Biochemist: The target is the putative Se/S carrier protein-like domain-containing protein from Tissierellia.

Its sequence: MEEKYLLLTFTTVSHTMQIEKELKTLEKKFKTIPTPREVSRSCGLAILLDPIELDFIKNLKKEGKTIDYVWTFEKTEDRGNVVTQVDI

The starting antibody Fv, numbered sequentially along each chain: VH: QVQLVQSGAEVKKPGASVKVSCKASGYTFLKHTINWMRQAPGQGLEWMGWIIPVNGITTYADKFQGRVTFTLDTSISTAYMELSRLRSDDTAVYYCARLVDDELGPPEEPIWGQGTLVTVSS VL: DVVMTQSPLSLPVTLGQPASISCRSSQSLLLDEGFNFLHWYLQKPGQSPQLLIYEASKRASGVPDRFSGSGSGTDFTLKISRVEAEDVGVYYCMQDFQTPYTFGQGTKLEIK

Predicted starting complex, target first:
Amino acid sequence: MEEKYLLLTFTTVSHTMQIEKELKTLEKKFKTIPTPREVSRSCGLAILLDPIELDFIKNLKKEGKTIDYVWTFEKTEDRGNVVTQVDI
Amino acid sequence: QVQLVQSGAEVKKPGASVKVSCKASGYTFLKHTINWMRQAPGQGLEWMGWIIPVNGITTYADKFQGRVTFTLDTSISTAYMELSRLRSDDTAVYYCARLVDDELGPPEEPIWGQGTLVTVSS
Amino acid sequence: DVVMTQSPLSLPVTLGQPASISCRSSQSLLLDEGFNFLHWYLQKPGQSPQLLIYEASKRASGVPDRFSGSGSGTDFTLKISRVEAEDVGVYYCMQDFQTPYTFGQGTKLEIK
């Protein structure tokens, strides 16, 4: 029952929308969600992705794309949501 | 008890505006997105958009962009939907709702308001 | 937009008999292998919609176990093992994967 995702957070809504456009163009599966409350200092609009996309996202961030932070987001029955920043 | 209570039915003429209120109680208003839907008589459900209470960010379905505005008064845990330049095909029951939010943690029960009938007739 | 297509649109059923409703989406609603952004609602006469099934197969709190959901990706089914009089209403599938969120046309279940 534990589900793991990548979560992208952004400094502005405009940055979120730029990444949405790129993901749509590349036909990636993603969902735009309100930023989870476990994450501070965000614009309030975040992007959820399958963990299989981690290397792709690392490359986007290295290319200077407008992603602020990348997190693992884990839904657990015992501990609630667990959000862990990915070092990239 | 967790509930969303909407304002009462309205009758409007074409070209007017309507503003529907949606008061939340029994849960932390800022923790959940408020969605707006409508349902024309004898028809299915149509999503109009959402508002994020903690920061006021809105997303509108393209069909309503430019005519609908979502606002909040967080001091009284109330969301508002205003639809302008009304047409006869805007006649519908309008709902506010807290929907399933499995991405943000264990889901709270989803809740729909009781609905607000807006009738647009000349 | 993601188009949600239900069948049948009208479903007369004899009390105590099973019922089955199909929902198809124009795109996959699966983000990863286990998470479908597909939900089922029942709108009883004169009421607001109420959640029956979330994430394709999970029953909402208080929903009887005669309701079950199955399917993944683009193809989903709601089943009622034995229809009761209180099950009358319109059933909607709904996707919340991509904005605009969309509903199926509805399936009106009636006792015949």

Structural biologist: Every structure here, and every gain, loss or lack of change, is computed rather than measured.

Biochemist: What happens in the first step, heavy D102N?

Structural biologist: Predicted binding is about the same, so the starting design remains the template, the best version so far and the one each step builds on. The aspartate, in CDR-H3, only grazes target K75. The uncharged asparagine rests against target P34, and light F97 picks up target K29, but these contacts bring no clear benefit.

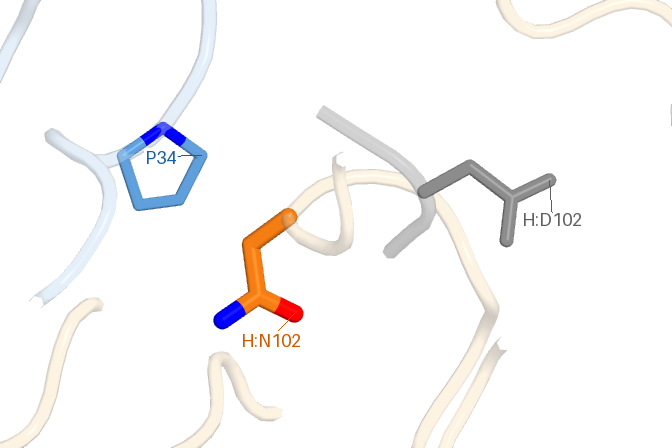
Heavy D102N near target P34, with the old binder laid onto the new pose, the old side chain gray, the new one orange and target residues blue. Each close-up shows one of several predicted models, with close polar atoms joined by dashes; only those that persist from model to model count as bonds in the text.

Biochemist: And light F97S?

Structural biologist: That is a far poorer predicted binder. The CDR-L3 phenylalanine lies against target F30 and K31, while the serine variant cannot be placed reliably on the target. A small polar side chain probably cannot replace the broad nonpolar surface of the ring. The template keeps phenylalanine.

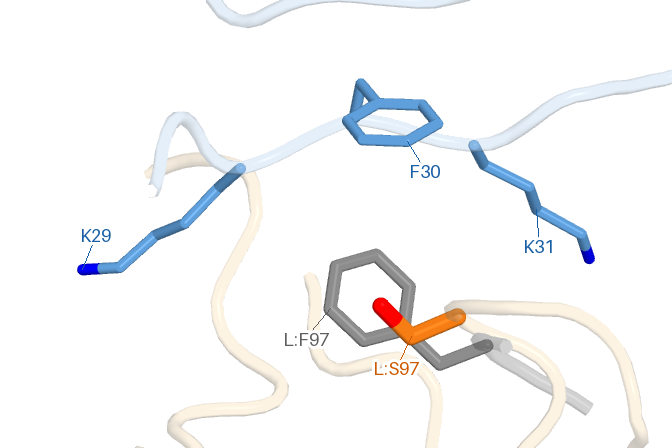
Light F97S with target K29, F30 and K31.

Biochemist: What about the pair heavy L104E/light Y101Q?

Structural biologist: It makes a much poorer predicted binder, and neither replacement is kept. Heavy L104 in CDR-H3 brushes target I33, R37, F73 and N81, and light Y101 in CDR-L3 just reaches target K31. The variant has no dependable pose. Such faint contacts don't explain so large a drop, and either replacement could be responsible.

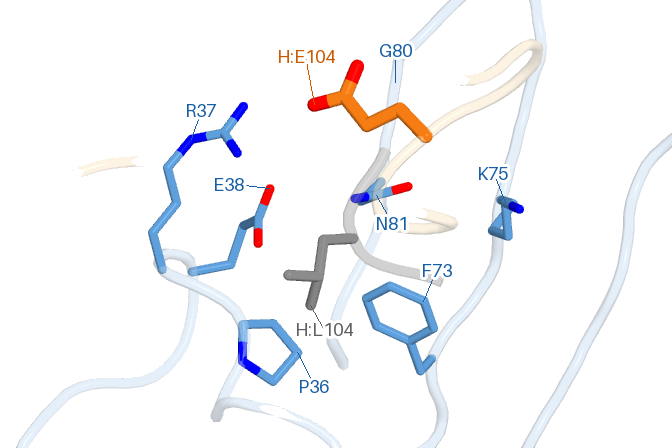
Heavy L104E, laid onto the earlier design's pose, with target residues including R37, F73 and N81.

Biochemist: How does heavy E103W/light F37D fare?

Structural biologist: It is a comparable predicted binder, so the template stands. Heavy E103 in CDR-H3 only skims the target, whereas tryptophan settles against target Y5, K31, I33, L48, F73 and K75, with a backbone hydrogen bond to target N81. In CDR-L1, light D37 retains the phenylalanine's packing against target K31 and adds a salt bridge to it.

Elsewhere, heavy L104 gains a backbone hydrogen bond to target R37, but light E55 loses its salt bridge to target K75, and light F97 leaves target F30. Gains and losses may cancel, though the two replacements cannot be judged separately.

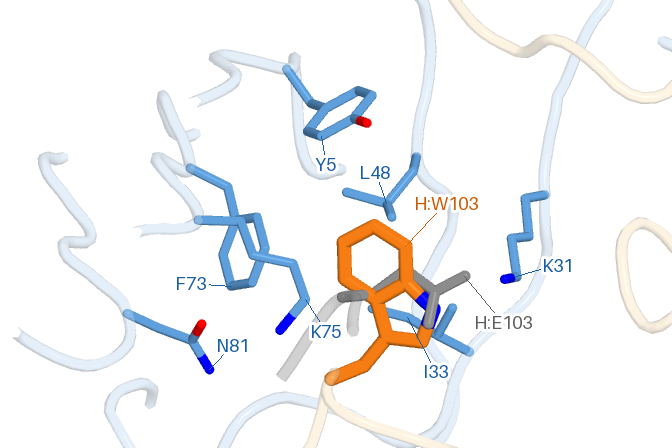
Heavy E103W among target Y5, K31, I33, L48, F73, K75 and N81.

Biochemist: What does light F37L do by itself?

Structural biologist: It gives a far poorer predicted binder and is dropped. Phenylalanine meets target K31, and with leucine no convincing pose emerges. An aromatic face can attract a lysine's positive charge, which leucine cannot. Aspartate may satisfy the same charge through its salt bridge, although that variant also carries heavy E103W.

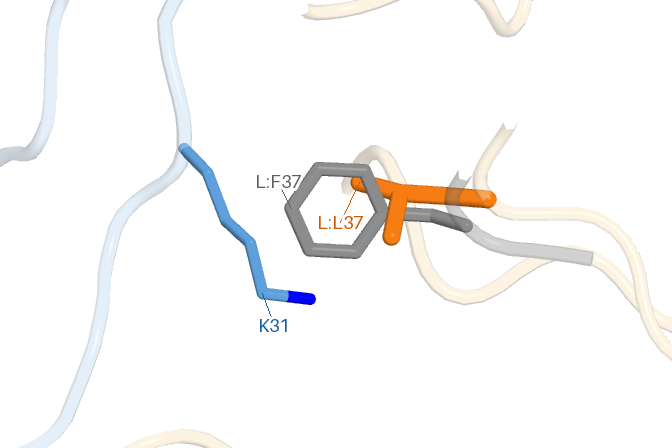
Light F37L beside target K31.

Biochemist: And light L31R, in the same loop?

Structural biologist: This is a much poorer predicted binder, so leucine stays. It nestles among target Y5, K29, F30, L48 and L49, and the arginine variant finds no reliable placement. A long, charged side chain is probably ill suited to this largely hydrophobic patch, especially with target lysines nearby.

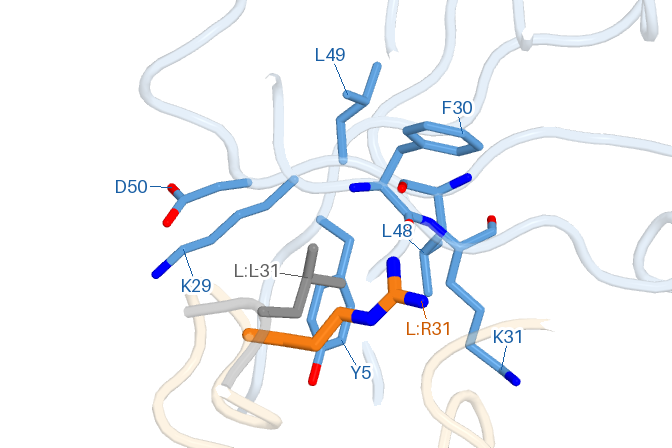
Light L31R, laid onto the earlier design's pose, with target residues including Y5, F30, L48 and L49.

Biochemist: What comes of heavy K31S/light Y101E?

Structural biologist: A far poorer predicted binder, which leaves the template unchanged. Heavy K31 in CDR-H1 lies along target R37, and light Y101 lightly touches target K31; the variant's pose is too uncertain to read. Both steps that replace light Y101 fare badly, suggesting that the tyrosine matters, perhaps by supporting the loops, but neither isolates it.

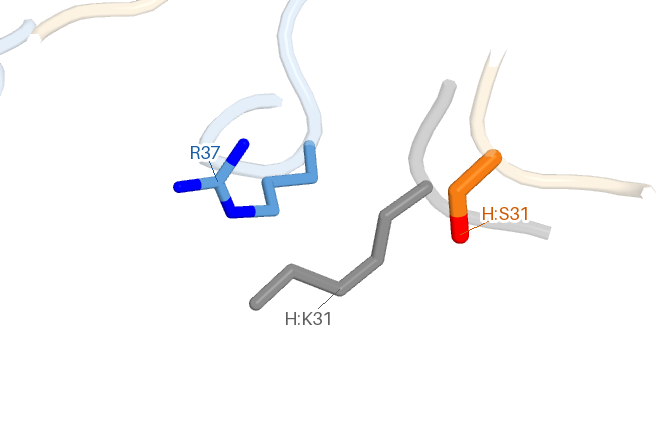
Heavy K31S beside target R37.

Biochemist: How about light Q98W?

Structural biologist: The variant is a much poorer predicted binder and is set aside. This CDR-L3 glutamine makes only glancing contact with target F30, and tryptophan yields no trustworthy pose. Its bulk may be hard to accommodate, but the contacts don't establish a cause.

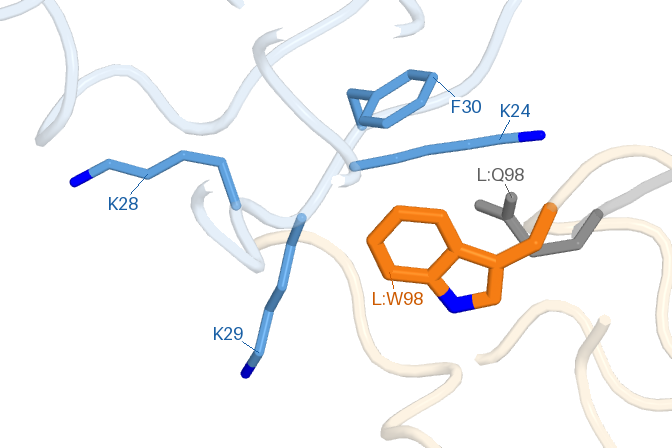
Light Q98W with target K24, K28, K29 and F30.

Biochemist: What is the effect of heavy L104Y?

Structural biologist: Predicted binding hardly moves, and the template keeps leucine. Tyrosine trades the leucine's loose contacts for packing along target T35, P36 and R37. Light F97 also gains target K29, while the salt bridge from light E55 to target K75 disappears. There seems to be room for a ring, but no net reward.

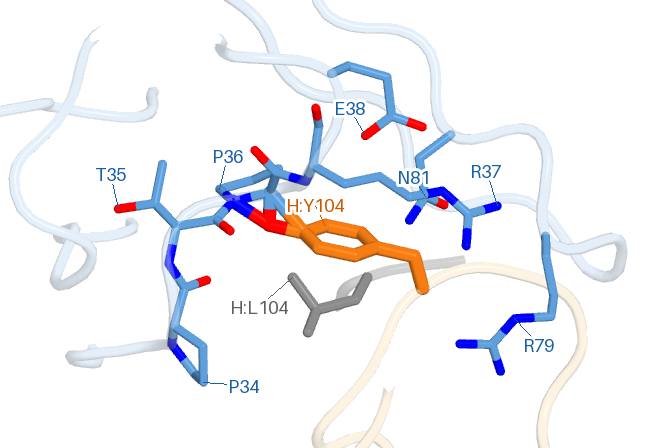
Heavy L104Y with target residues including T35, P36 and R37.

Biochemist: And light D32N?

Structural biologist: It is a better predicted binder and becomes the template. The CDR-L1 aspartate sits at the fringe of target K4, Y5 and D50. Asparagine packs against target Y5 and D50 and hydrogen-bonds to the backbone of target K4. Removing a negative charge beside target D50 plausibly lets the loop settle closer.

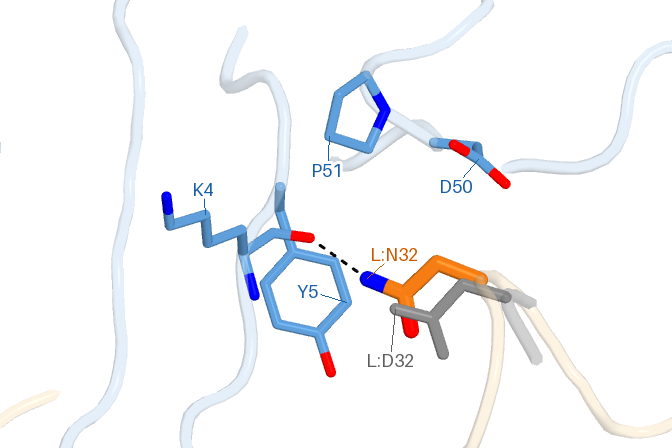
Light D32N with target K4, Y5, D50 and P51.

Biochemist: Where does light Y54L/Q98Y land?

Structural biologist: Roughly level with the template as a predicted binder, so neither replacement carries forward. Light position 54, in the framework, has no consistent target contact with either residue. In this template light Q98 hydrogen-bonds to the backbone of target F30, which tyrosine merely brushes. That bond looks dispensable, and the tryptophan result apparently doesn't extend to every aromatic ring.

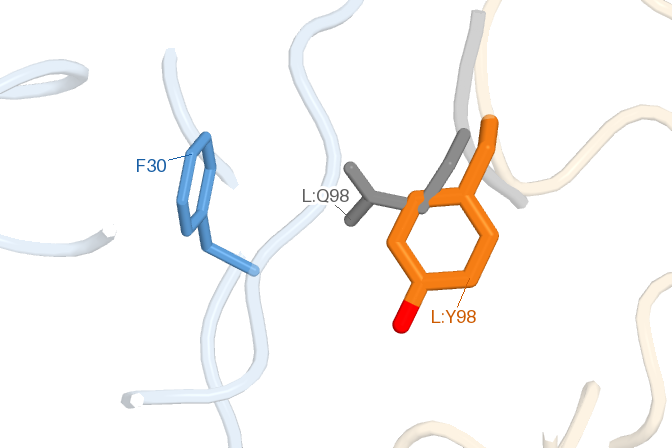
Light Q98Y beside target F30.

Biochemist: What about heavy I52M/light F97D?

Structural biologist: That pair is a poorer predicted binder and isn't kept. Heavy I52 in CDR-H2 rests on target P34, and light F97 on target F30 and K31, but the variant has no well-defined pose. Losing the ring is a plausible cause, given light F97S, though the methionine may contribute.

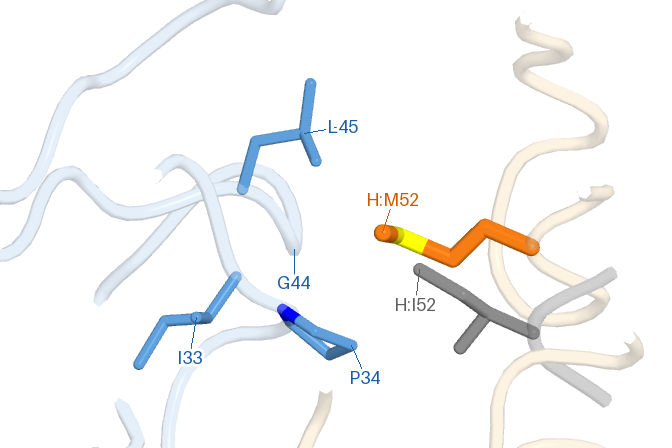
Heavy I52M with target I33, P34, G44 and L45.

Biochemist: How does light L30F compare?

Structural biologist: It is a similar predicted binder, and the template holds. Either residue at this CDR-L1 position hydrogen-bonds to target K29 through its own backbone, which may be why the replacement matters little. Neighboring light L31 loses its packing against target F30, with no evident net cost.

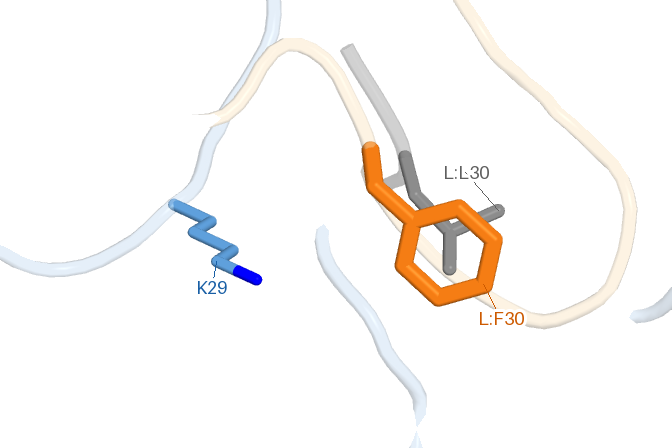
Light L30F beside target K29.

Biochemist: And heavy K31W?

Structural biologist: Predicted binding is essentially unchanged, so the template is too. Lysine packs against target R37, bringing like charges close. Tryptophan keeps the packing without the charge, and heavy W50 gains contact with target L45. Relieving that repulsion with a neutral ring is apparently not enough.

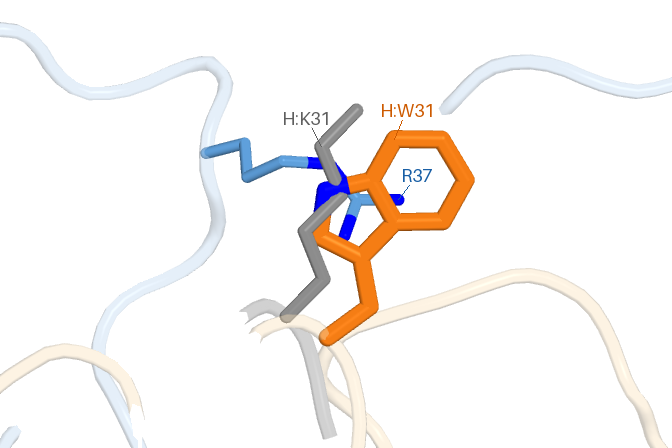
Heavy K31W beside target R37.

Biochemist: What happens with light N32V?

Structural biologist: Valine makes a better predicted binder, and this is the new template. It gives up the hydrogen bond to target K4 but still packs against target Y5 and D50, while heavy E103 gains a backbone hydrogen bond to target N81. Taken together, aspartate, asparagine and valine suggest that uncharged packing matters more here than the bond to target K4.

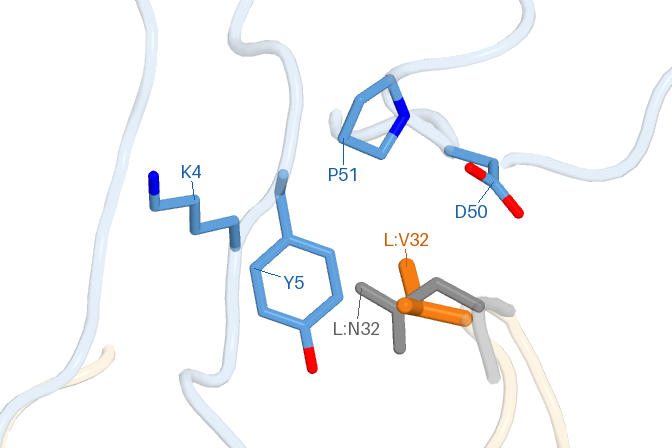
Light N32V with target K4, Y5, D50 and P51.

Biochemist: What does heavy K31D/light L30I do?

Structural biologist: It produces a far better predicted binder, and both replacements enter the template. Where heavy K31 simply lies against target R37, aspartate forms a salt bridge. Light I30 makes a backbone hydrogen bond to target K29, which leucine only grazes in the preceding template.

Further off, heavy E103 gains a salt bridge to target K31, heavy P106 meets target R37, and light Q98 bonds to the backbone of target F30. Heavy E103 loses its bond to target N81, and light K58 its salt bridge to target E3. Charge reversal is an attractive explanation, since neutral tryptophan changes little, but neither replacement appears alone, so the credit belongs to the pair.

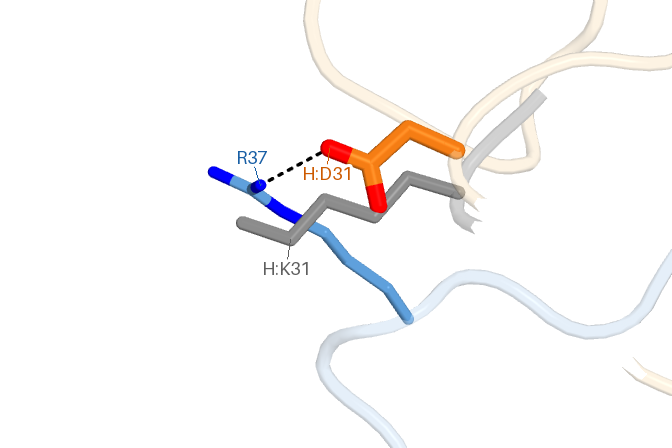
Heavy K31D beside target R37.

Biochemist: Which design ranks highest overall?

Structural biologist: The one carrying heavy K31D/light L30I/light D32V relative to the start. It is a far better predicted binder than the starting design, with a confidently modelled interface.

Its sequence: VH: QVQLVQSGAEVKKPGASVKVSCKASGYTFLDHTINWMRQAPGQGLEWMGWIIPVNGITTYADKFQGRVTFTLDTSISTAYMELSRLRSDDTAVYYCARLVDDELGPPEEPIWGQGTLVTVSS VL: DVVMTQSPLSLPVTLGQPASISCRSSQSLILVEGFNFLHWYLQKPGQSPQLLIYEASKRASGVPDRFSGSGSGTDFTLKISRVEAEDVGVYYCMQDFQTPYTFGQGTKLEIK

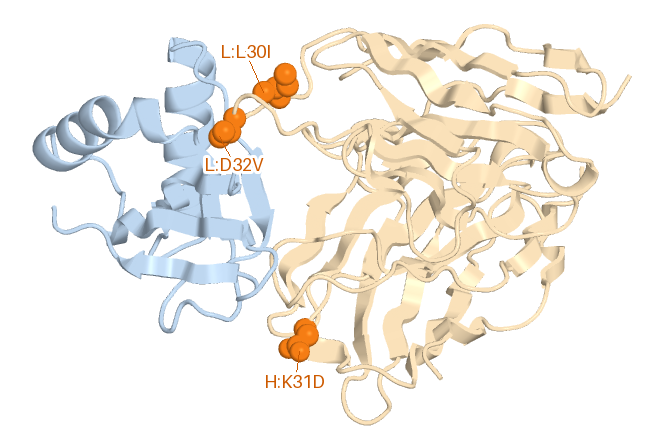
The whole final complex, with the target pale blue, the binder pale orange and side chains that differ from the start as orange spheres.

Biochemist: So what does this target want from a binder?

Structural biologist: The predictions favor nonpolar packing from the light chain: leucine at light 31 in the patch around target Y5, F30 and L48, phenylalanine at light 97 against target F30 and K31, and phenylalanine over leucine at light 37. At light 32, beside target D50, they prefer an uncharged residue, with valine the best tried.

On the heavy chain, the favored design sets acids against the target's basic residues. Heavy D31, introduced with light I30, pairs with target R37, heavy D101 with target K75, and heavy E103 with target K31 and K75. Hydrophobic heavy W50, I52 and L104 cover target P34, while light I30, D96 and Q98 hydrogen-bond along target K29 to K31.

The predictions argue against light L31R, F37L, F97S and Q98W, and, less certainly, against replacing light Y101. Extra aromatic bulk at heavy 31, heavy 104 or light 30 brings no clear predicted gain, so matching charges and preserving the existing hydrophobic contacts look more useful than enlarging side chains.